Interviewer: The target is a cytochrome c-552/4 domain-containing protein from Pseudomonadota.

Target sequence: MKIIFLTWVALLAWAAPLNAEPRYTGSASCSCHRMQLGDWERSLHAKAFNLLKPGRRKAAKKRAGLKPDVDYSTYPMCYKCHVTGYRSAGGFVSAKETPEMLGVGCEMCHGKGSEYKNLHKNKGLTFKRDEARALGQTYATLDAKVCLNCHDNPKNPFKGKLDKKYKFVLEEALLKTKTFHKRYPLTGQH

Starting minibinder: MVDYDDPNIALEDIARYVSDKSAANPHVRALFLMYFAEVSDDDEDITPDDAYRRAFQRLLKALA

Predicted complex (target, then binder):
Amino acid sequence: MKIIFLTWVALLAWAAPLNAEPRYTGSASCSCHRMQLGDWERSLHAKAFNLLKPGRRKAAKKRAGLKPDVDYSTYPMCYKCHVTGYRSAGGFVSAKETPEMLGVGCEMCHGKGSEYKNLHKNKGLTFKRDEARALGQTYATLDAKVCLNCHDNPKNPFKGKLDKKYKFVLEEALLKTKTFHKRYPLTGQH
Amino acid sequence: MVDYDDPNIALEDIARYVSDKSAANPHVRALFLMYFAEVSDDDEDITPDDAYRRAFQRLLKALA
């Protein structure tokens, strides 16, 4: 027993952490949240990739010093904010290979879902937010900096140049997140 | 039972259809969102809900 125990402990000393690194999974993995997914599909975040296409948002592109007729959907410099999980495990590779990663998907705000989706599956509606956050889930009211990764990014060519109706104000954005729970009430701490 | 040709189709029925088709082919949602972006840009006064319905009608024609 002790010899087997020591051998087993030695093998564990060489093992990677027991928790797998979180990976992006894509919006199809969030299909149990069908109504929230439909609300997202009607949002500006959902069409963020398509705004990179030639001829989209011409005035905004000119204001930012971009050429409106260029196809920016092939420019990796735009991918941090216009696709899901660029250069990250399970994330965007190309529009052809990873169509589920187009636009600012659920996981850009809620974190990489490979681990916390298992918590959702195993506990249904009874898990706590601290359990989900330990597995990489983020929440706007607790983790508001996820908004700023794009909306206050120093490499954003539109900083200070957007039309007033698209101006981002963090406090207003956080207030809007409260309306989702009126339409889709939470059970427990979910 | 759902009349997908109804111009006032419930938004939940659209979301269900797109989600179901996209499970079999993830390019379906990508195409749908391309139509949504086009409709939204072409009519600055359209509401997101109406753009969603109009994009859905384009999707149905493309998948026919």
């Amino acid at each position: 027993m002790k010899i087997i125990f020591l051998t087993w402990v030695a093998l564990l000393a060489w093992a990677a952490p027991l928790n797998a690194e979180p990976r992006y999974t894509g919006s199809a993995s969030c299909s149990c949240h069908r109504m929230q997914l439909g609300d997202w599909e009607r949002s500006l975040h959902a069409k963020a990739f398509n705004l990179l296409k030639p001829g989209r948002r011409k005035a905004a592109k000119k204001r930012a010093g971009l050429k409106p007729d260029v196809d920016y959907s092939t420019y990796p410099m735009c991918y941090k904010c216009h696709v899901t999980g660029y250069r990250s495990a399970g994330g965007f590779v190309s529009a052809k290979e990873t169509p589920e990663m187009l636009g600012v998907g659920c996981e850009m705000c809620h974190g990489k879902g490979s681990e916390y989706k298992n918590l959702h599956k195993n506990k249904g509606l009874t898990f706590k937010r601290d359990e989900a956050r330990a597995l990489g889930q983020t929440y706007a009211t607790l983790d508001a900096k996820v908004c700023l990764n794009c909306h206050d990014n120093p490499k954003n060519p539109f900083k200070g140049k957007l039309d007033k109706k698209y101006k981002f104000v963090l406090e207003e954005a956080l207030l809007k997140t409260k309306t989702f729970h009126k339409r889709y009430p939470l059970t427990g701490q979910h | 039972m759902v009349d997908y040709d109804d111009p006032n189709i419930a938004l939940e029925d659209i979301a269900r259809y797109v989600s179901d088709k996209s499970a079999a082919n993830p390019h379906v949602r990508a195409l749908f969102l391309m139509y949504f972006a086009e409709v939204s840009d072409d009519d600055e006064d359209i509401t997101p809900d109406d753009a969603y319905r109009r994009a859905f009608q384009r999707l149905l024609k493309a998948l026919a």

How does this design sit?

Designer: Its second helix lies along the target from Pro99 to Arg57, passing Glu41, Arg42 and Lys47. The first helix meets target Arg34 and Met35, and the third meets Glu41 and Arg42. All structures and binding effects here are predictions from modelled interfaces, not measurements.

Interviewer: Does Y52T loosen the binder's hold?

Designer: Yes, the predicted hold is far weaker. Binder Tyr52, in the third helix, hydrogen-bonds to target Glu41 and rests against Glu41 and Arg42. Threonine keeps a hydroxyl but probably lacks the reach, and the variant has no reliable placement.

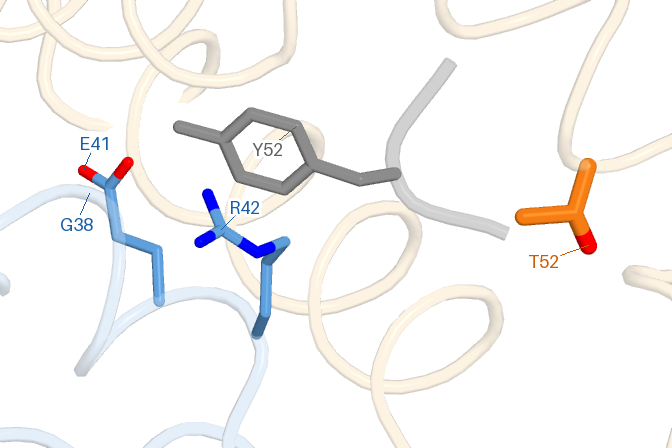
Y52T overlaid on the starting pose near target Glu41 and Arg42, with the old side chain gray, the new one orange and target residues blue. Each close-up shows one of several predicted models, with close polar atoms joined by dashes; only those that persist from model to model count as bonds in the text.

Interviewer: How does binding shift, if at all, with L11P?

Designer: Predicted binding shifts sharply downward, and the pose becomes uncertain. Binder Leu11, in the first helix, only grazes target Arg42, so the contacts don't explain the drop.

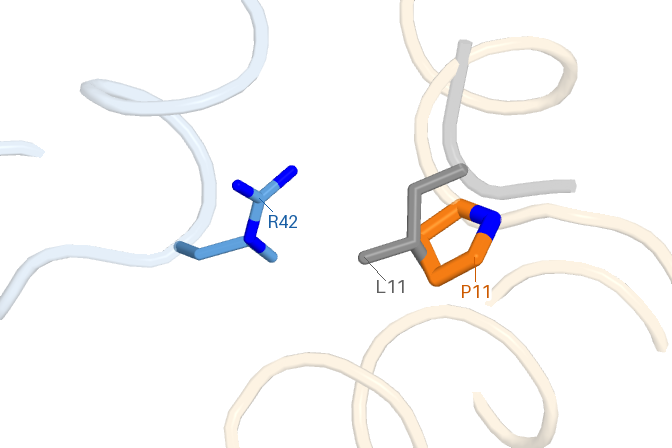
L11P overlaid on the starting pose, beside target Arg42.

Interviewer: True or false: R29Q costs some binding.

Designer: False; predicted binding is about the same. Binder Arg29, in the second helix, forms a salt bridge with target Glu41. Glutamine instead lies against Ser27 and Ala28, hydrogen-bonding to the Ala28 backbone. Binder Ala30 gains target Pro99 and Asp41 bonds to Asn50, while binder Pro26 loses Pro99 and His27 loses Lys96. These trades may cancel out, and the starting design remains the current lead.

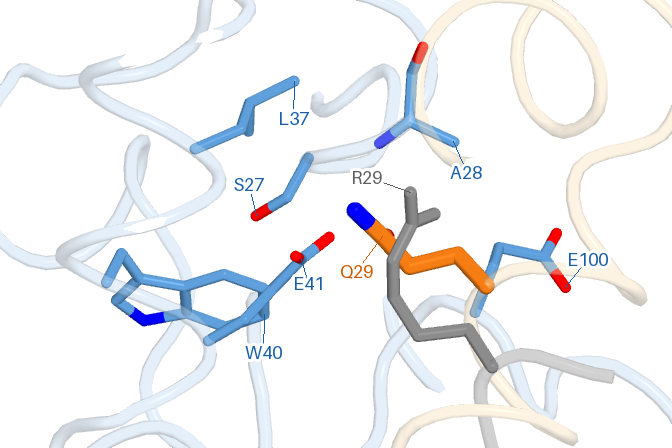
R29Q with target Ser27, Ala28 and Glu41.

Interviewer: Does E12K+A37T+D49S weaken the hold?

Designer: Yes, greatly, in the prediction, and no dependable pose emerges. The substitutions reverse the charge of binder Glu12 beside target Met35, enlarge Ala37 against Lys47 and Asn50, and remove Asp49's salt bridge with Arg42. Their effects can't be separated.

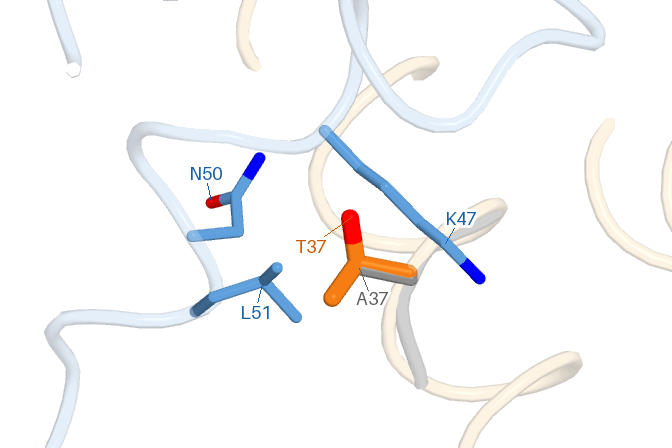
A37T overlaid on the starting pose, near target Lys47 and Asn50.

Interviewer: Which way does binding move with E12S?

Designer: Predicted binding moves plainly downward, with the placement in doubt. Binder Glu12 lies against target Met35. Serine loses both length and negative charge, and either could matter on this arginine-rich face.

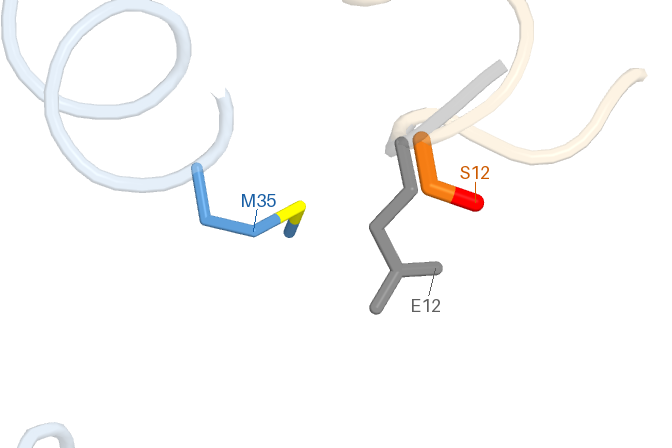
E12S beside target Met35.

Interviewer: True or false: A15P+P26A+R29P sacrifices binding.

Designer: True, much of the predicted binding is lost, along with any clear pose. Binder Ala15 skims target Arg34, Met35 and Gly38, Pro26 sits against Pro99 and Glu100, and Arg29 pairs with Glu41. Prolines within helices may distort them, but no single substitution can be blamed.

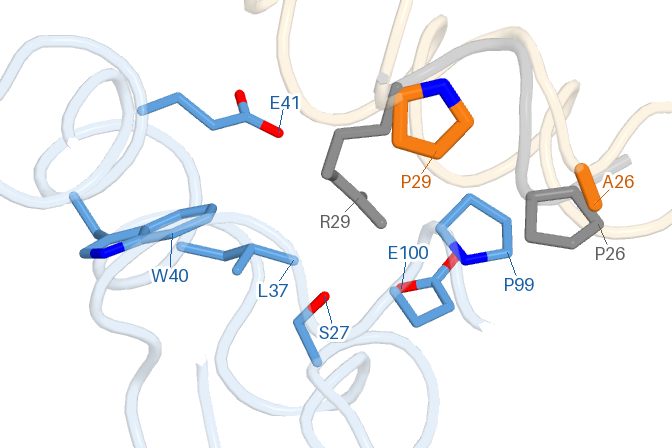
R29P and P26A overlaid on the starting pose, near target Glu41, Pro99 and Glu100.

Interviewer: Is the grip reduced by E12W+H27S+Y52R?

Designer: Yes, the modelled grip is much poorer, with no settled position. The variant replaces binder Glu12 beside target Met35, and His27, which touches Pro99 and hydrogen-bonds to the Lys96 backbone. It also swaps Tyr52's ring for a positive charge near Arg42. Any of these could contribute.

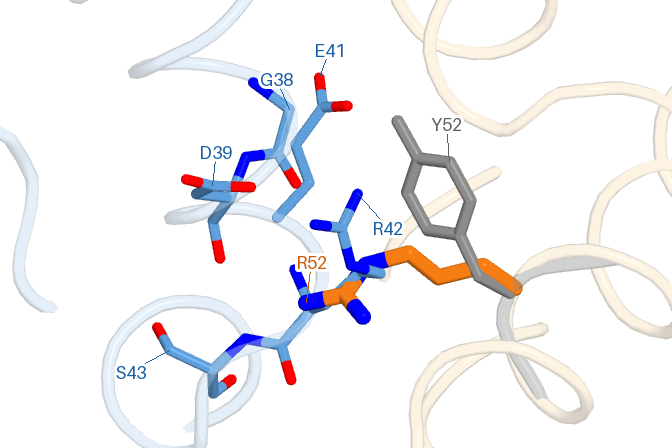
Y52R overlaid on the starting pose, near target Gly38, Glu41 and Arg42.

Interviewer: What happens to binding with V18G?

Designer: Computed binding falls steeply, and the docking is unreliable. Binder Val18 hardly reaches target Glu41, so the cause may be internal: glycine removes side-chain packing and tends to destabilize helices.

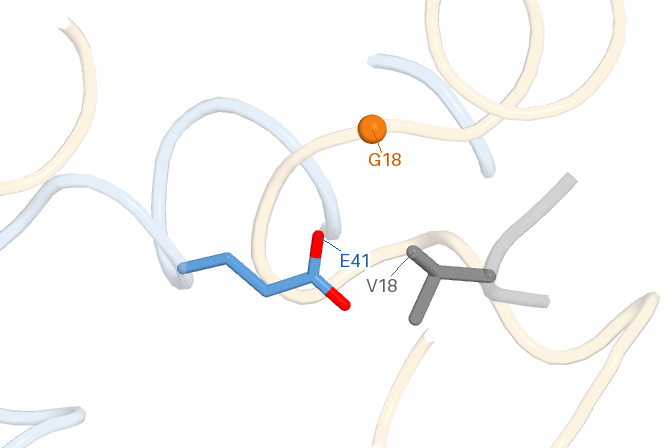
V18G overlaid on the starting pose, near target Glu41.

Interviewer: True or false: E12K+A15L+D41N gives up binding.

Designer: True, the predicted loss is large and the pose unresolved. Binder Asp41 loses the charge that pairs it with target Arg56 and Arg57, position 12 turns positive, and position 15 grows bulkier near Met35. Poorer charge matching and crowding are both plausible.

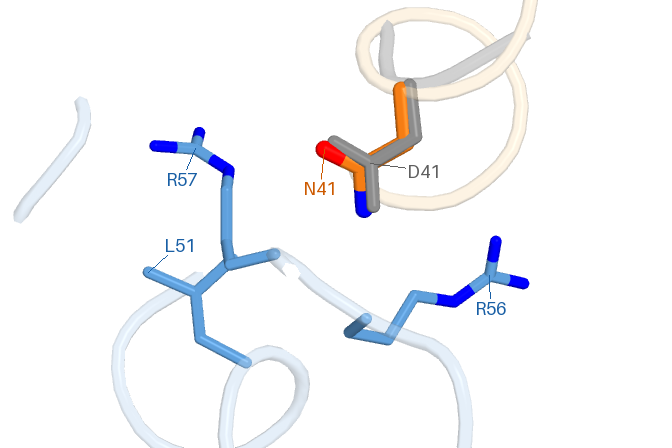
D41N overlaid on the starting pose, near target Arg56 and Arg57.

Interviewer: Does L11Y reduce the hold?

Designer: No, the predicted hold becomes far firmer. Where binder Leu11 only brushes target Arg42, tyrosine settles against it, although binder Leu33 loses touch with Ala46. A flat aromatic ring suits arginine's broad, charged end, which may explain the gain. This variant becomes the current lead.

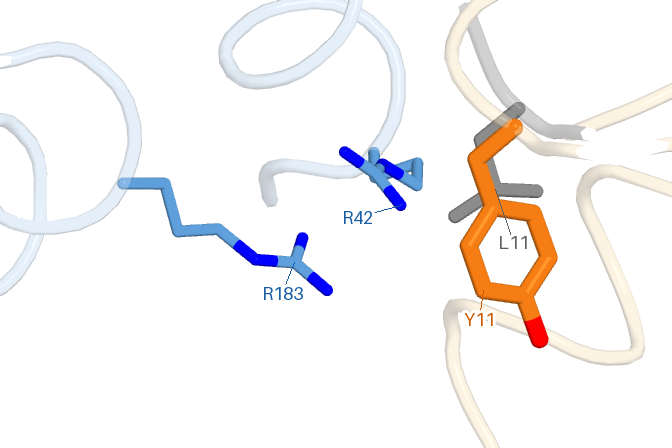
L11Y with target Arg42 and Arg183.

Interviewer: On that background, how does binding shift with H27V+M34W+F36T?

Designer: It is predicted to drop a long way, with no trustworthy pose. Valine cannot make binder His27's hydrogen bond to target Lys96. Tryptophan adds bulk where Met34 lightly meets Asn50 and Lys53, and threonine is much shorter than Phe36, which leans on Arg42 and Lys47. The cause could be shared.

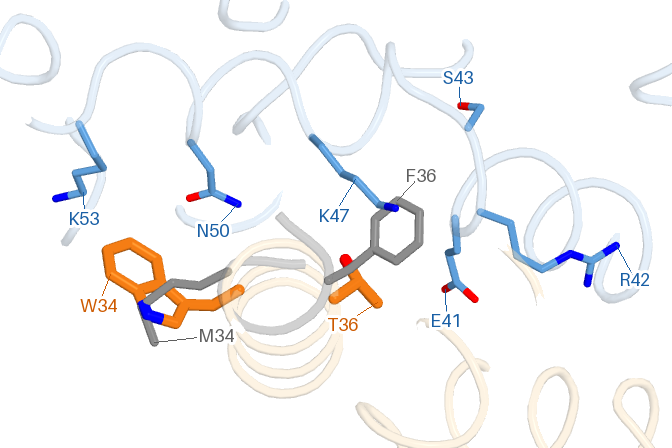
F36T and M34W with target Arg42, Lys47, Asn50 and Lys53.

Interviewer: True or false: A37V costs binding.

Designer: True, predicted binding suffers badly and the placement is unclear. Binder Ala37 nestles against target Lys47 and Asn50. Valine's branches may not fit there, and it is also less suited to a helix.

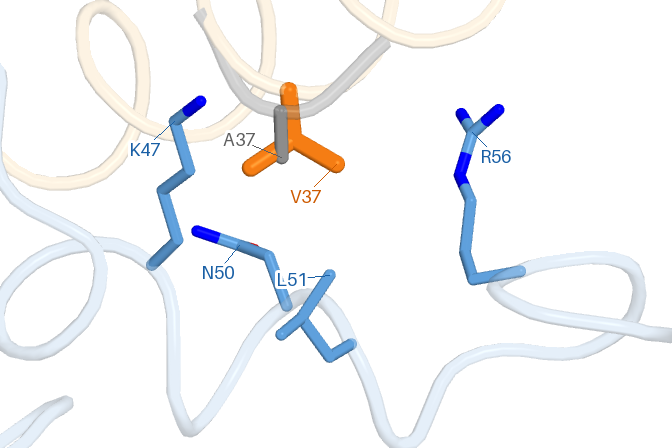
A37V with target Lys47, Asn50 and Leu51.

Interviewer: Does A37D loosen the hold?

Designer: Yes, the expected hold is far weaker, again without a firm pose. Aspartate might seem a natural partner for target Lys47, but this spot apparently wants alanine's small size or its preference for helices.

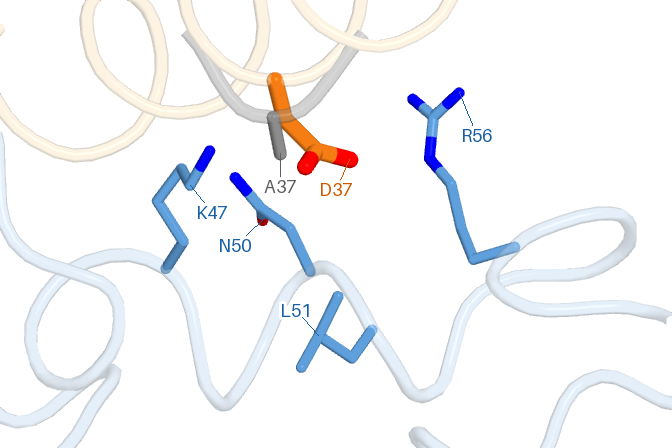
A37D with target Lys47, Asn50 and Arg56.

Interviewer: How does binding respond to D5T+Y11P+F36M?

Designer: Predicted binding shifts strongly upward, making this the current lead. Binder position 5, in a loop, has no lasting target contact before or after. Pro11 only grazes target Arg42, and Met36 keeps phenylalanine's contact with Arg42 but not with Lys47. Binder Ser40 now hydrogen-bonds to Lys47, Pro48 meets Arg42, and Arg29 meets Ser27, while Ala37 loses Lys47 and Asp41 loses Arg57.

Flexible methionine may let the helix settle differently, but no substitution earns the credit alone. Pro11 fares badly in the starting design, so its effect evidently depends on the rest of the sequence.

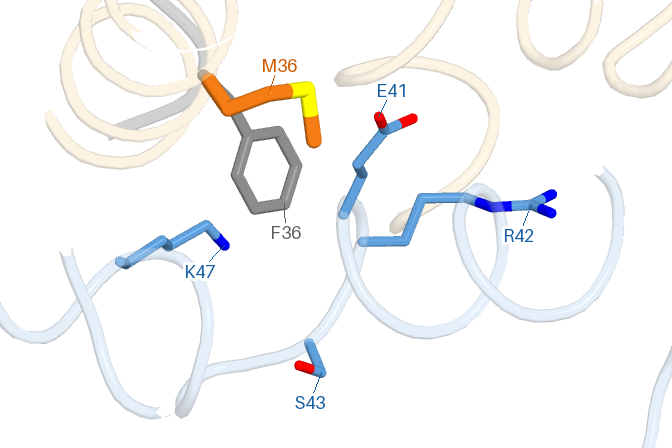
F36M with target Glu41, Arg42 and Lys47.

Interviewer: True or false: A15D+A24G+M36V costs the current lead some binding.

Designer: True, the computed loss is large, with no convincing pose. Aspartate brings charge into binder Ala15's spot near target Met35 and Gly38. Glycine may loosen the first helix at position 24, which has no persistent target contact, and valine may fall short of Arg42 where Met36 reaches it. None is tested alone.

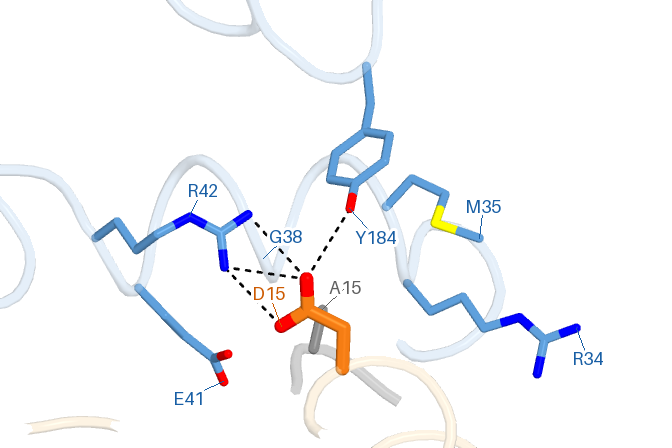
A15D with target Arg34, Met35 and Gly38.

Interviewer: Does P11S weaken the hold?

Designer: No, the predicted hold is essentially unchanged. Binder Ser11 hydrogen-bonds to target Arg42, which proline only skims, and Ala15 comes to rest against Met35. An added hydrogen bond need not help, perhaps because it replaces bonds to water. The current lead keeps Pro11.

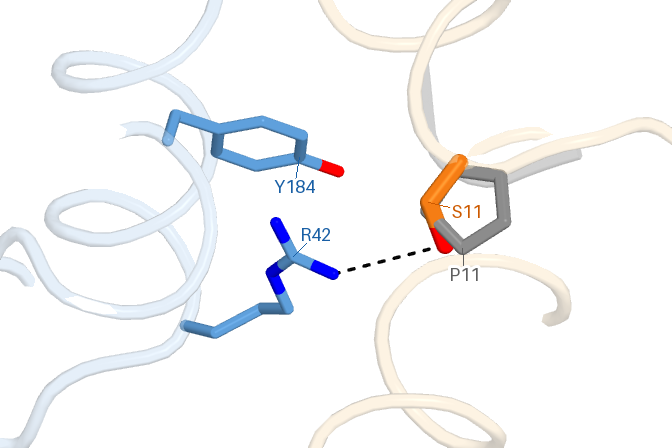
P11S with target Arg42 and Tyr184.

Interviewer: How does binding shift with F32R?

Designer: Predicted binding shifts far downward, and the pose is uncertain. Binder Phe32, in the second helix, lies against target Glu41. Arginine could in principle pair with that acid, so the result suggests that the ring's hydrophobic packing matters more.

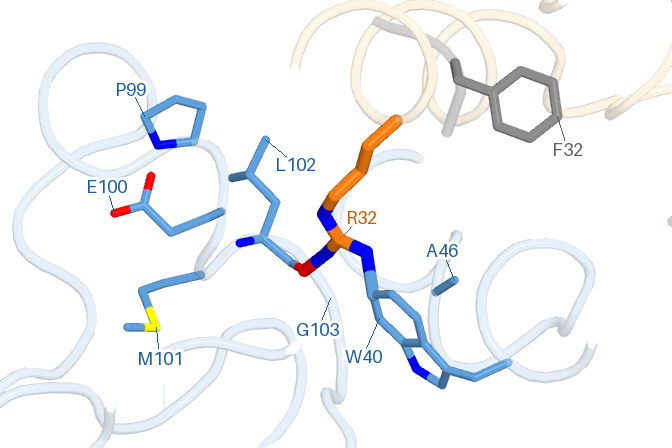
F32R with target Trp40, Ala46, Glu100 and Leu102.

Interviewer: Which design comes out best?

Designer: The one carrying D5T+L11P+F36M relative to the start. Its predicted binding is far better, and its modelled interface is confident.

Final sequence: MVDYTDPNIAPEDIARYVSDKSAANPHVRALFLMYMAEVSDDDEDITPDDAYRRAFQRLLKALA

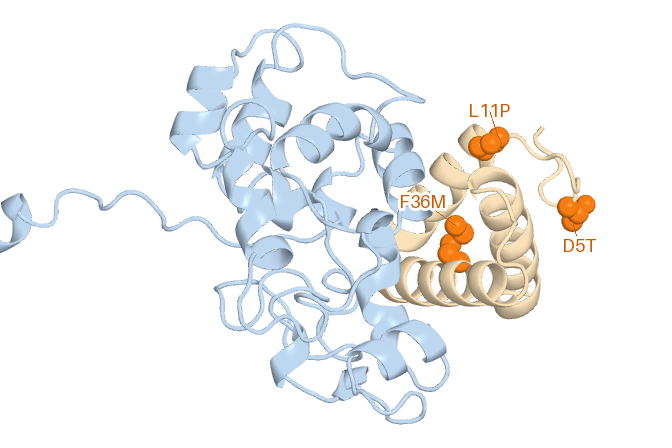
The final complex, with the target pale blue, the binder pale orange and side chains that differ from the start as orange spheres.

Interviewer: What does this target want from a binder?

Designer: The predictions favor close packing around target Glu41 and Arg42. That means binder Tyr52 for its ring and hydroxyl, an aromatic Phe32, and a long hydrophobic side chain at 36, methionine in the best design. They also favor alanine at 37 against Asn50, glutamate at 12 beside Met35, and valine over glycine at 18.

The best model pairs binder Asp20, Asp41 and Asp49 with target Arg34, Arg56 and Arg42, respectively, and hydrogen-bonds His27 to Lys96 and Ser40 to Lys47, though none of these positions is tested alone. Position 29 accepts arginine or glutamine. Position 11 depends on context: tyrosine helps the starting design, while proline and serine do about equally well alongside Thr5 and Met36.

The predictions argue against shortening 12 or 52, enlarging 37, and replacing the ring at 32 with a charge, even when an opposite charge lies nearby.